A nanobody against a Shewanella biotin/lipoyl-binding protein

A lone tryptophan marks one strand of the target, a biotin/lipoyl-binding protein from Shewanella, or possibly one domain of it. The site around it mixes aliphatic side chains with charged ones, mostly acidic, and the binder is a nanobody. All structures and effects on binding described here come from computer prediction, not from experiments.

Target sequence: MAEQVEVKIPGSVWKVLVEVGDKVEAGDVLFILEVMKTEVPHEAPIAGEITKIFIGEGSIVDAQDPAIEIS

Starting nanobody: QVQLVESGGGLVQAGGSLRLSCAASGSYDKFIEGGWYRQAPGKQRELVATITDASRTDYADSVKGRFTISRDNAKNTVYLQMNSLKPEDTAVYYCRHDLWGDGRVYDYWGQGTQVTVSS

Folding the sequences together gives this model.
């Protein structure tokens, strides 16, 4: 069952630490937002395989935008 | 405050192996990415290998198949297993970690450890 990881708050994508096909565990850092003067890691909510990445480094994103799909 | 301490460097004959260790001391909340860089005299520092919190690894073409990066979360340590060493691998090896704490990612470097491969 696929799970979409959503962006938590508006910001820009600083780093994406995974690629499609990677296997992840719950709690693994998937990407990091830059929000003003802070960095906000986004973690995998479940274990699984990365099936889609909707964001890239430098992307401007809003809260609830889909970022990564895990199945 | 975090400090990175490299160990495992030394002199080895071509074809030999060494295992570098990079231990992190101090406090931080989350490991983001770690890696190894190297710099030979008169040359630019170059990336050797990286490992992410999700255990995604990446390697410079010149070391693929010979070097393996790994990490032990419990010991806050990143390793570089270097096999089939060549004289061209002679350099000072530096570890680098990106560690998250207090709402920021900080970039830390070790002091470097010399690796010398004799022909």

Residues are numbered sequentially along each chain rather than by an antibody convention. At the start, the nanobody's CDR1 lies against the target's V29, I32 and E43. CDR2 covers target residues L17 to E19, D22, D28 and V29, while CDR3 reaches that tryptophan, W14, along with K15, E39 and P41. Every mutation is in the nanobody, and each trial is made from, and compared with, the best design so far.

Trial 1. In terms of predicted binding, I32->T, A54->Q, R56->N and D98->G together are a step backward. The nanobody's I32 originally rests on the target's V29 and I32, and its A54 on D28. Its R56 forms salt bridges with target E19 and D22, and its D98 with K15. The variant cannot be placed reliably. Removing charge pairs while making a greasy contact polar is plausibly costly, but no one mutation can be blamed.

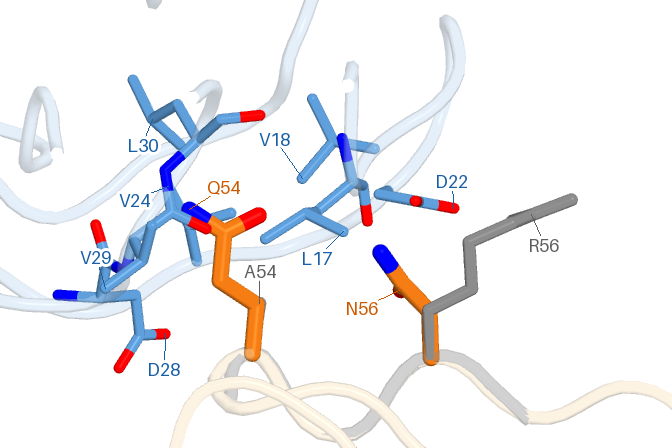
R56->N and A54->Q overlaid on the earlier pose, with old side chains gray, new ones orange, and target residues such as D22 and D28 blue. Dashes in these pictures mark polar contacts in a single prediction; the text follows the consensus of the predictions, so the two can differ.

Trial 2. The CDR2 pair A54->P and R56->T seems, in the model, to diminish affinity, and leaves the binding mode uncertain. Threonine lacks the charge and reach that arginine brings to the target's E19 and D22. Proline, replacing the alanine against target D28, restricts the loop's backbone. Either could be responsible.

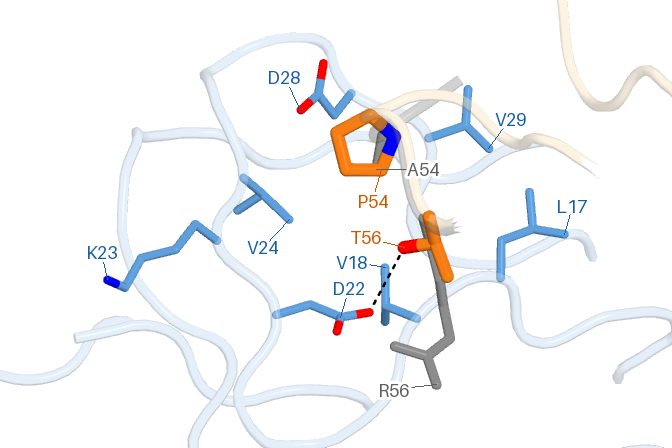
R56->T and A54->P near target V18, D22 and D28.

Trial 3. Incorporating D53->G and G103->K is expected to reduce affinity, and no dependable pose emerges. The nanobody's D53 sits unfavorably near the target's like-charged D28, but it also touches V29 and hydrogen-bonds to its backbone. Glycine removes the useful side chain along with the repulsion. In CDR3, G103 pairs backbone to backbone with target E39, where a long lysine may fit poorly.

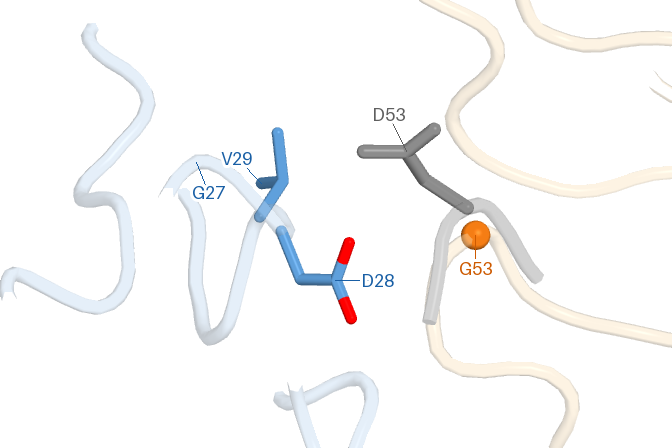
D53->G beside target G27, D28 and V29.

Trial 4. For modelled binding, F31->W with D53->I is a setback, with no clear docking position. The nanobody's F31 only grazes target V29, so tryptophan enlarges a marginal residue. Isoleucine might seem a natural neighbor for that valine, but its side chain cannot replace the aspartate's hydrogen bond to the backbone.

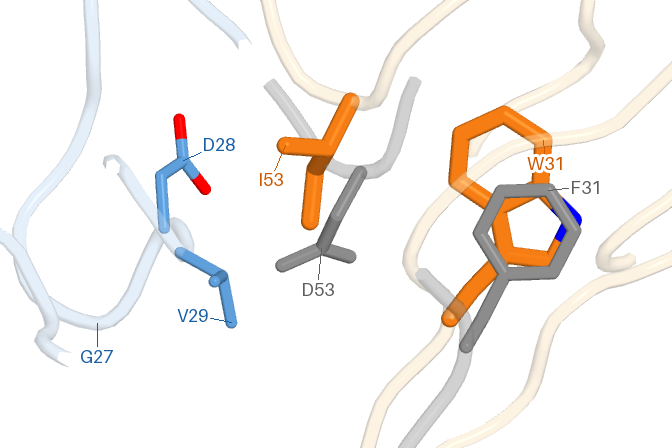
D53->I and F31->W beside target G27, D28 and V29.

Trial 5. R104->E with V105->F appears to weaken predicted binding, and the complex is left unresolved. The nanobody's R104 lightly brushes target K37 and E39, so glutamate could attract the first but repel the second. Its V105 nestles against target W14 and E39 and bonds to E39 through its own backbone. A phenyl ring may be too large for that spot.

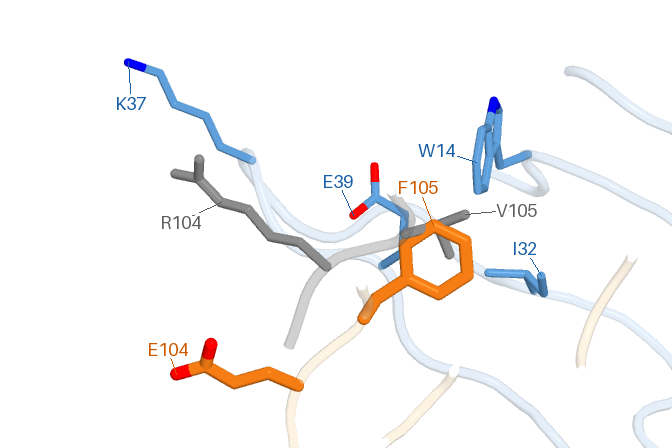
V105->F and R104->E near target W14, K37 and E39.

Trial 6. Introducing I32->L, D53->N, R56->W and G103->Q is predicted to lower affinity, and gives no trustworthy pose. Tryptophan forfeits the salt bridges to target E19 and D22, glutamine adds bulk at the backbone pairing with E39, and leucine reshapes the contact with the target's V29 and I32. Asparagine could in principle keep the bond to V29, but its own effect is hidden among the others.

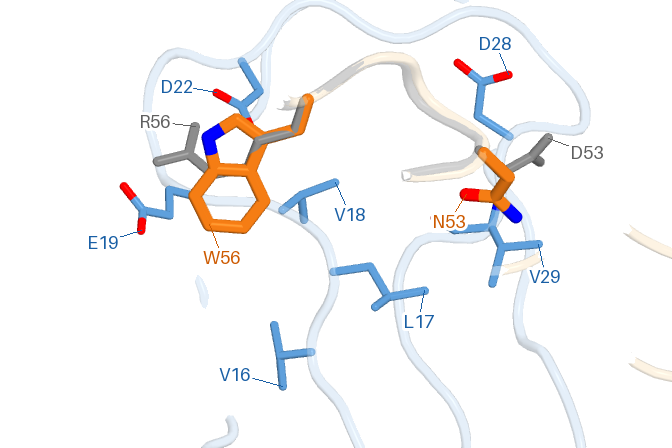
R56->W and D53->N overlaid on the earlier pose, near target E19, D22 and V29.

Trial 7. In computed binding, the set I32->V, E33->N, A54->T and R56->N falls behind the starting design, again without a settled pose. Valine shortens the side chain meeting the target's V29 and I32, and threonine adds a branch against D28. The asparagines remove an acid at the fringe of target K15 and the positive charge facing E19 and D22. These costs cannot be separated.

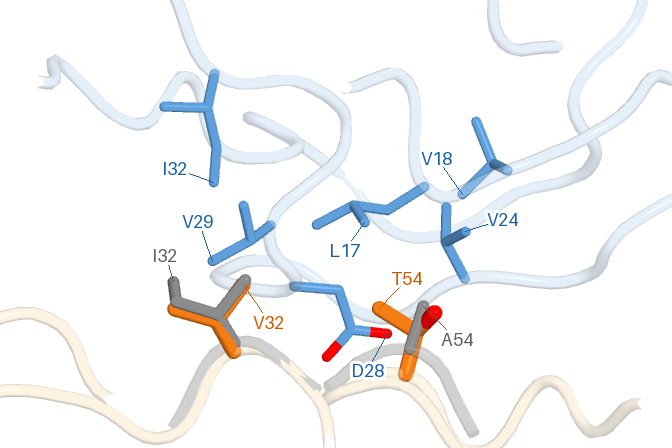
I32->V and A54->T overlaid on the earlier pose, near target D28, V29 and I32.

Trial 8. D58->N alone seems to enhance affinity in the prediction, and is carried forward. Neither residue at this CDR2 position makes lasting contact with the target, so contacts do not explain the gain. Shedding a negative charge may help against an acidic partner, but that is conjecture.

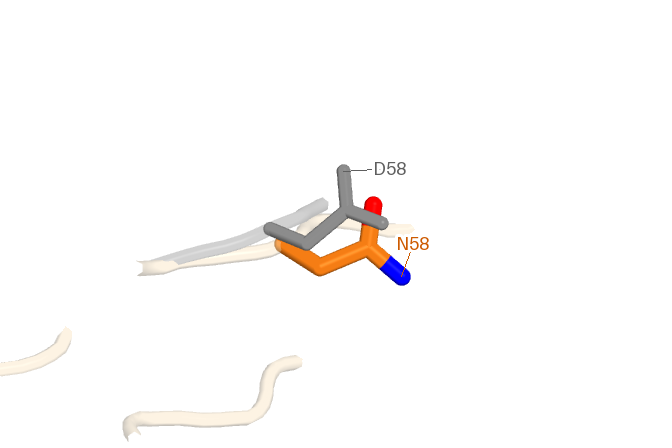
D58->N, with no target residue close enough to be drawn.

Trial 9. Incorporating I32->L, D53->N, W100->L and V105->T is expected to reduce affinity sharply, leaving no reliable placement. The nanobody's W100 lies against target E39 and P41 and hydrogen-bonds to the E39 backbone, which a leucine side chain cannot do. Threonine keeps valine's shape but puts a hydroxyl by target W14. Both are plausible liabilities, although the mutations facing V29 may contribute.

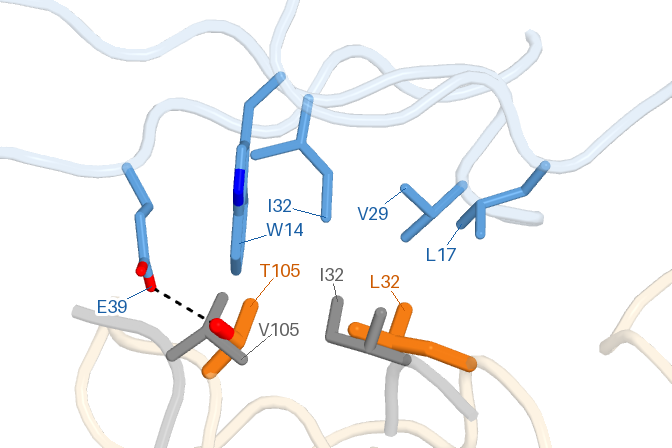
V105->T and I32->L near target W14, V29, I32 and E39.

Trial 10. In terms of predicted binding, K30->L with D53->S is an improvement over the best design so far, and both are kept. Leucine gives up the lysine's salt bridge with target E43, its hydrogen bond to the G27 backbone and its contact with V29, settling instead against P41 and E43. Serine retains the contact and hydrogen bond with target V29, without a negative charge near D28. Nonpolar packing, relief of repulsion or both could account for the gain.

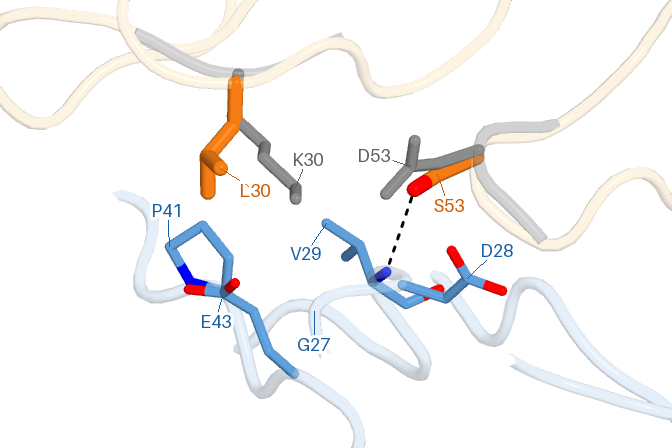
K30->L and D53->S among target G27, D28, V29, P41 and E43.

Trial 11. S53->V with W100->H looks, by prediction, to diminish affinity greatly, and the pose becomes uncertain. Valine lacks the hydroxyl with which serine can bond to the target's V29 backbone. Histidine can still donate a hydrogen bond, but is smaller than tryptophan and may not both reach the target's E39 backbone and cover P41.

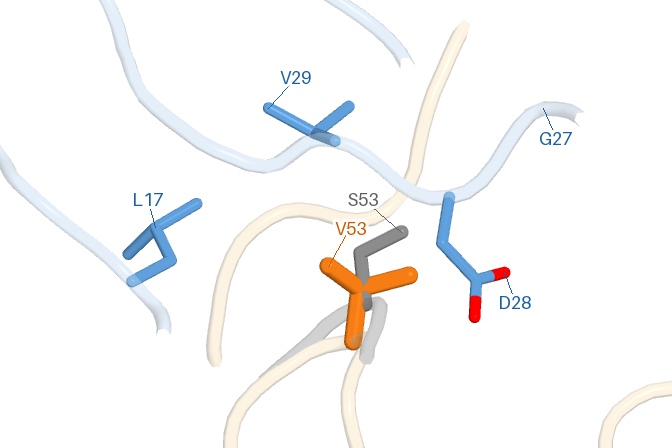
S53->V near target L17, D28 and V29.

Trial 12. Adding S53->N and R56->H is predicted to boost affinity, and the pair is carried forward. Asparagine preserves the contact and hydrogen bond with target V29. Histidine trades arginine's salt bridges for close contact with target E19 and D22 and a hydrogen bond to D22, so those salt bridges appear dispensable. CDR1 adjusts too: the nanobody's L30 exchanges target E43 for V29, its I32 leaves V29, and its E33 gains a salt bridge with K15. The success of asparagine here suggests that its companions caused the losses in trials 6 and 9.

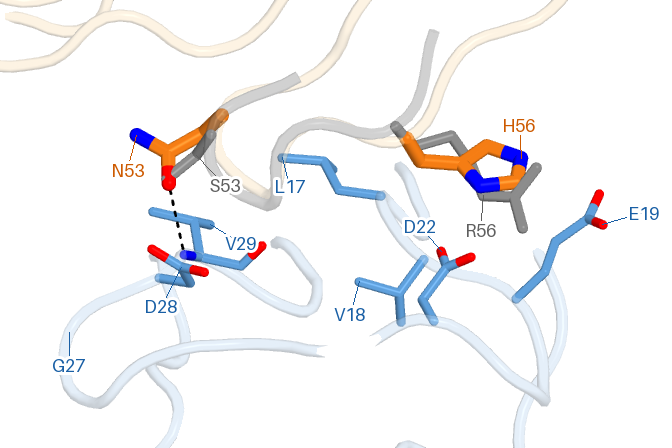
R56->H and S53->N near target E19, D22, D28 and V29.

Trial 13. For computed binding, A54->W on its own is a large step backward, with no credible docking arrangement. The alanine's methyl group sits directly against target D28, and an indole probably has no room there. This agrees with the earlier losses involving glutamine, proline and threonine, and here the position is isolated.

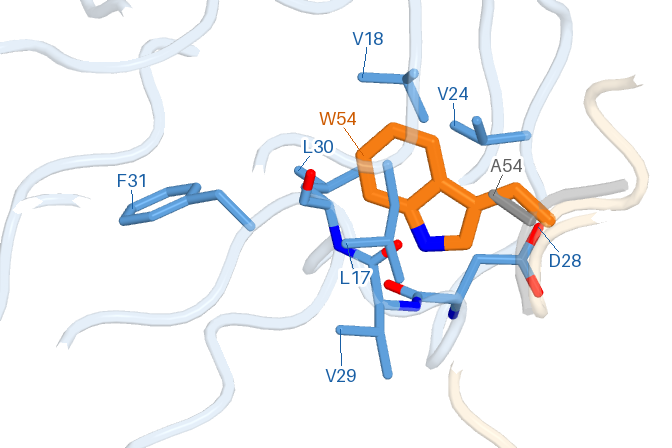
A54->W overlaid on the earlier pose, near target V18, V24 and D28.

Trial 14. W100->R with R104->K seems to lessen modelled affinity, though the pose survives. Arginine reproduces tryptophan's hydrogen bond to the target's E39 backbone and its contact with P41. The nanobody's R104 by now bonds to the target's K37 backbone and forms a salt bridge with E39, and lysine keeps only the backbone bond. The missing salt bridge is the visible cost, but a poorer fit at position 100 cannot be excluded.

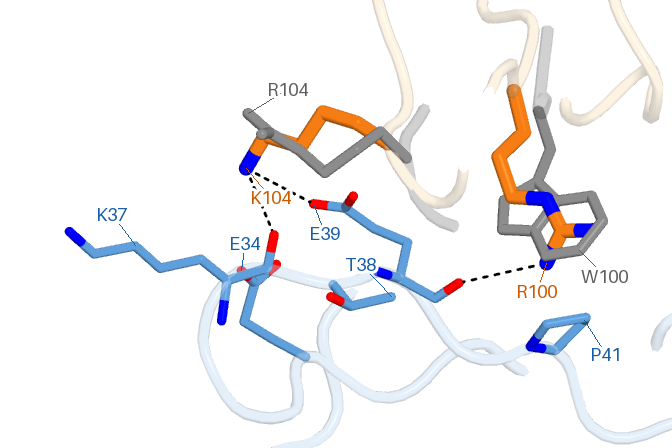
R104->K and W100->R near target K37, E39 and P41.

Trial 15. Incorporating T52->V, N53->F, A54->V and R104->N is expected to cut affinity severely, and no firm pose remains. The nanobody's T52 and N53 touch target L17 and V29, respectively, and hydrogen-bond to their backbones. Nonpolar replacements cannot offer such bonds, however well they might suit those side chains. The set also adds bulk against target D28 and removes the charge paired with E39.

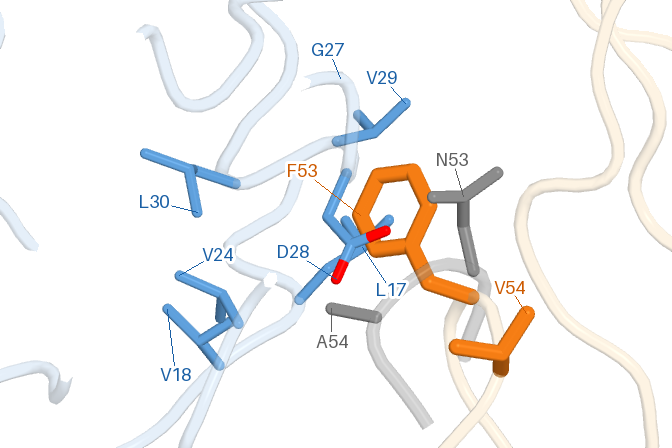
N53->F and A54->V overlaid on the earlier pose, near target L17, D28 and V29.

Trial 16. In predicted binding, A54->Y with V105->G ranks far below the best design so far, and cannot be positioned with confidence. Tyrosine probably crowds target D28, as tryptophan seems to. Glycine removes the side chain lying against target W14 and E39, and may loosen the backbone that bonds to E39.

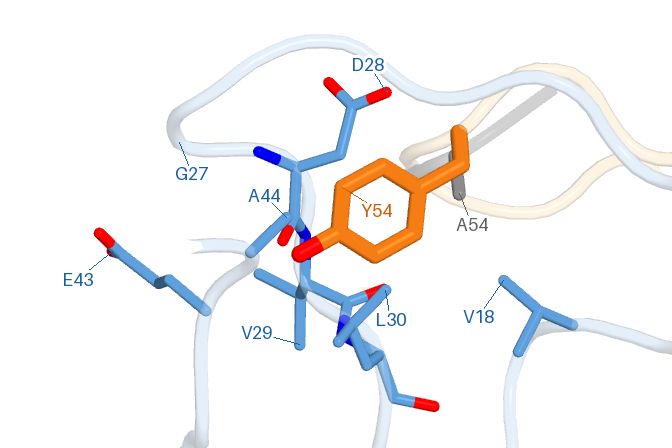
A54->Y overlaid on the earlier pose, near target V18, D28 and V29.

Trial 17. The single mutation V105->Q appears to diminish computed affinity greatly, leaving the binding mode undefined. Glutamine has the same backbone groups as valine for bonding to target E39, so the fault presumably lies in its longer, polar side chain beside W14. Together with the variants carrying phenylalanine, threonine and glycine, this suggests a need for a compact hydrophobic group.

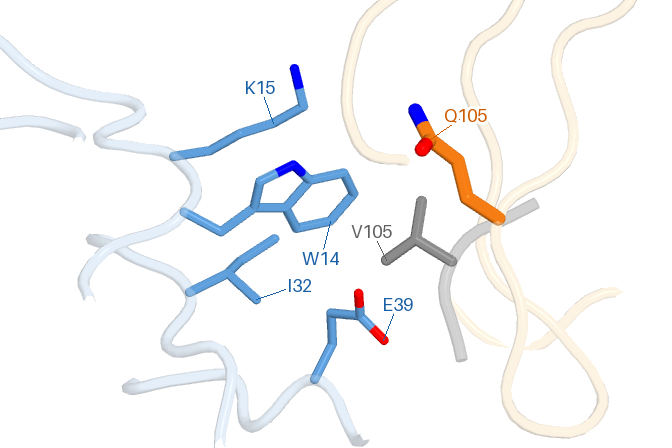
V105->Q near target W14, K15, I32 and E39.

Trial 18. Incorporating D98->N, G101->S, D102->E and G103->A is predicted to raise affinity, and all are kept. Alanine maintains the backbone pairing with target E39 and adds contact with T38, suggesting room for a methyl group where lysine and glutamine may be too long. The nanobody's D98, no longer salt-bridged to K15, only skims target W14, and N98 skims W14 and K15. Positions 101 and 102 stay clear of steady contact before and after. Alanine offers the clearest explanation, but is not tested alone.

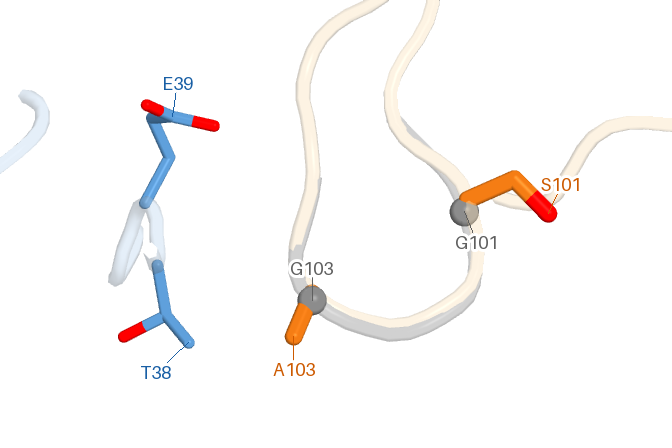
G103->A and G101->S, shown with target T38 and E39.

The best design overall is that of trial 18, which differs from the start by K30->L, D53->N, R56->H, D58->N, D98->N, G101->S, D102->E and G103->A. It is predicted to bind far better than the starting nanobody, with a confidently modelled interface.

Final nanobody: QVQLVESGGGLVQAGGSLRLSCAASGSYDLFIEGGWYRQAPGKQRELVATITNASHTNYADSVKGRFTISRDNAKNTVYLQMNSLKPEDTAVYYCRHNLWSEARVYDYWGQGTQVTVSS

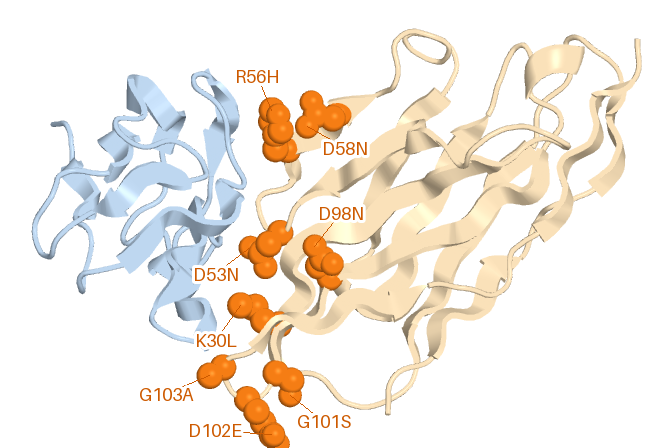
The final complex, with the target pale blue, the nanobody pale orange, and side chains that differ from the start as orange spheres.

The predictions favor a binder that satisfies this target's exposed backbone with closely fitted residues. In CDR2, that means threonine at 52 for target L17, a neutral hydrogen-bonding side chain such as asparagine or serine at 53 for V29, alanine at 54 against D28, and histidine at 56 for E19 and D22. In CDR1, the nanobody's L30 and I32 cover the target's V29, P41 and I32, while its E33 pairs with K15. CDR3 converges on target E39, with tryptophan at 100, a small residue at 103, arginine at 104 and valine at 105, the last also meeting W14.

The clearest things to avoid, each shown by a single mutation, are a bulky ring at 54 and a long polar side chain at 105. Evidence from combined mutations also weighs against nonpolar residues at 53, long ones at 103, and replacing the nanobody's I32, W100 or R104. The modelled preference is for well-placed hydrogen bonds and snug packing, even at the price of some salt bridges.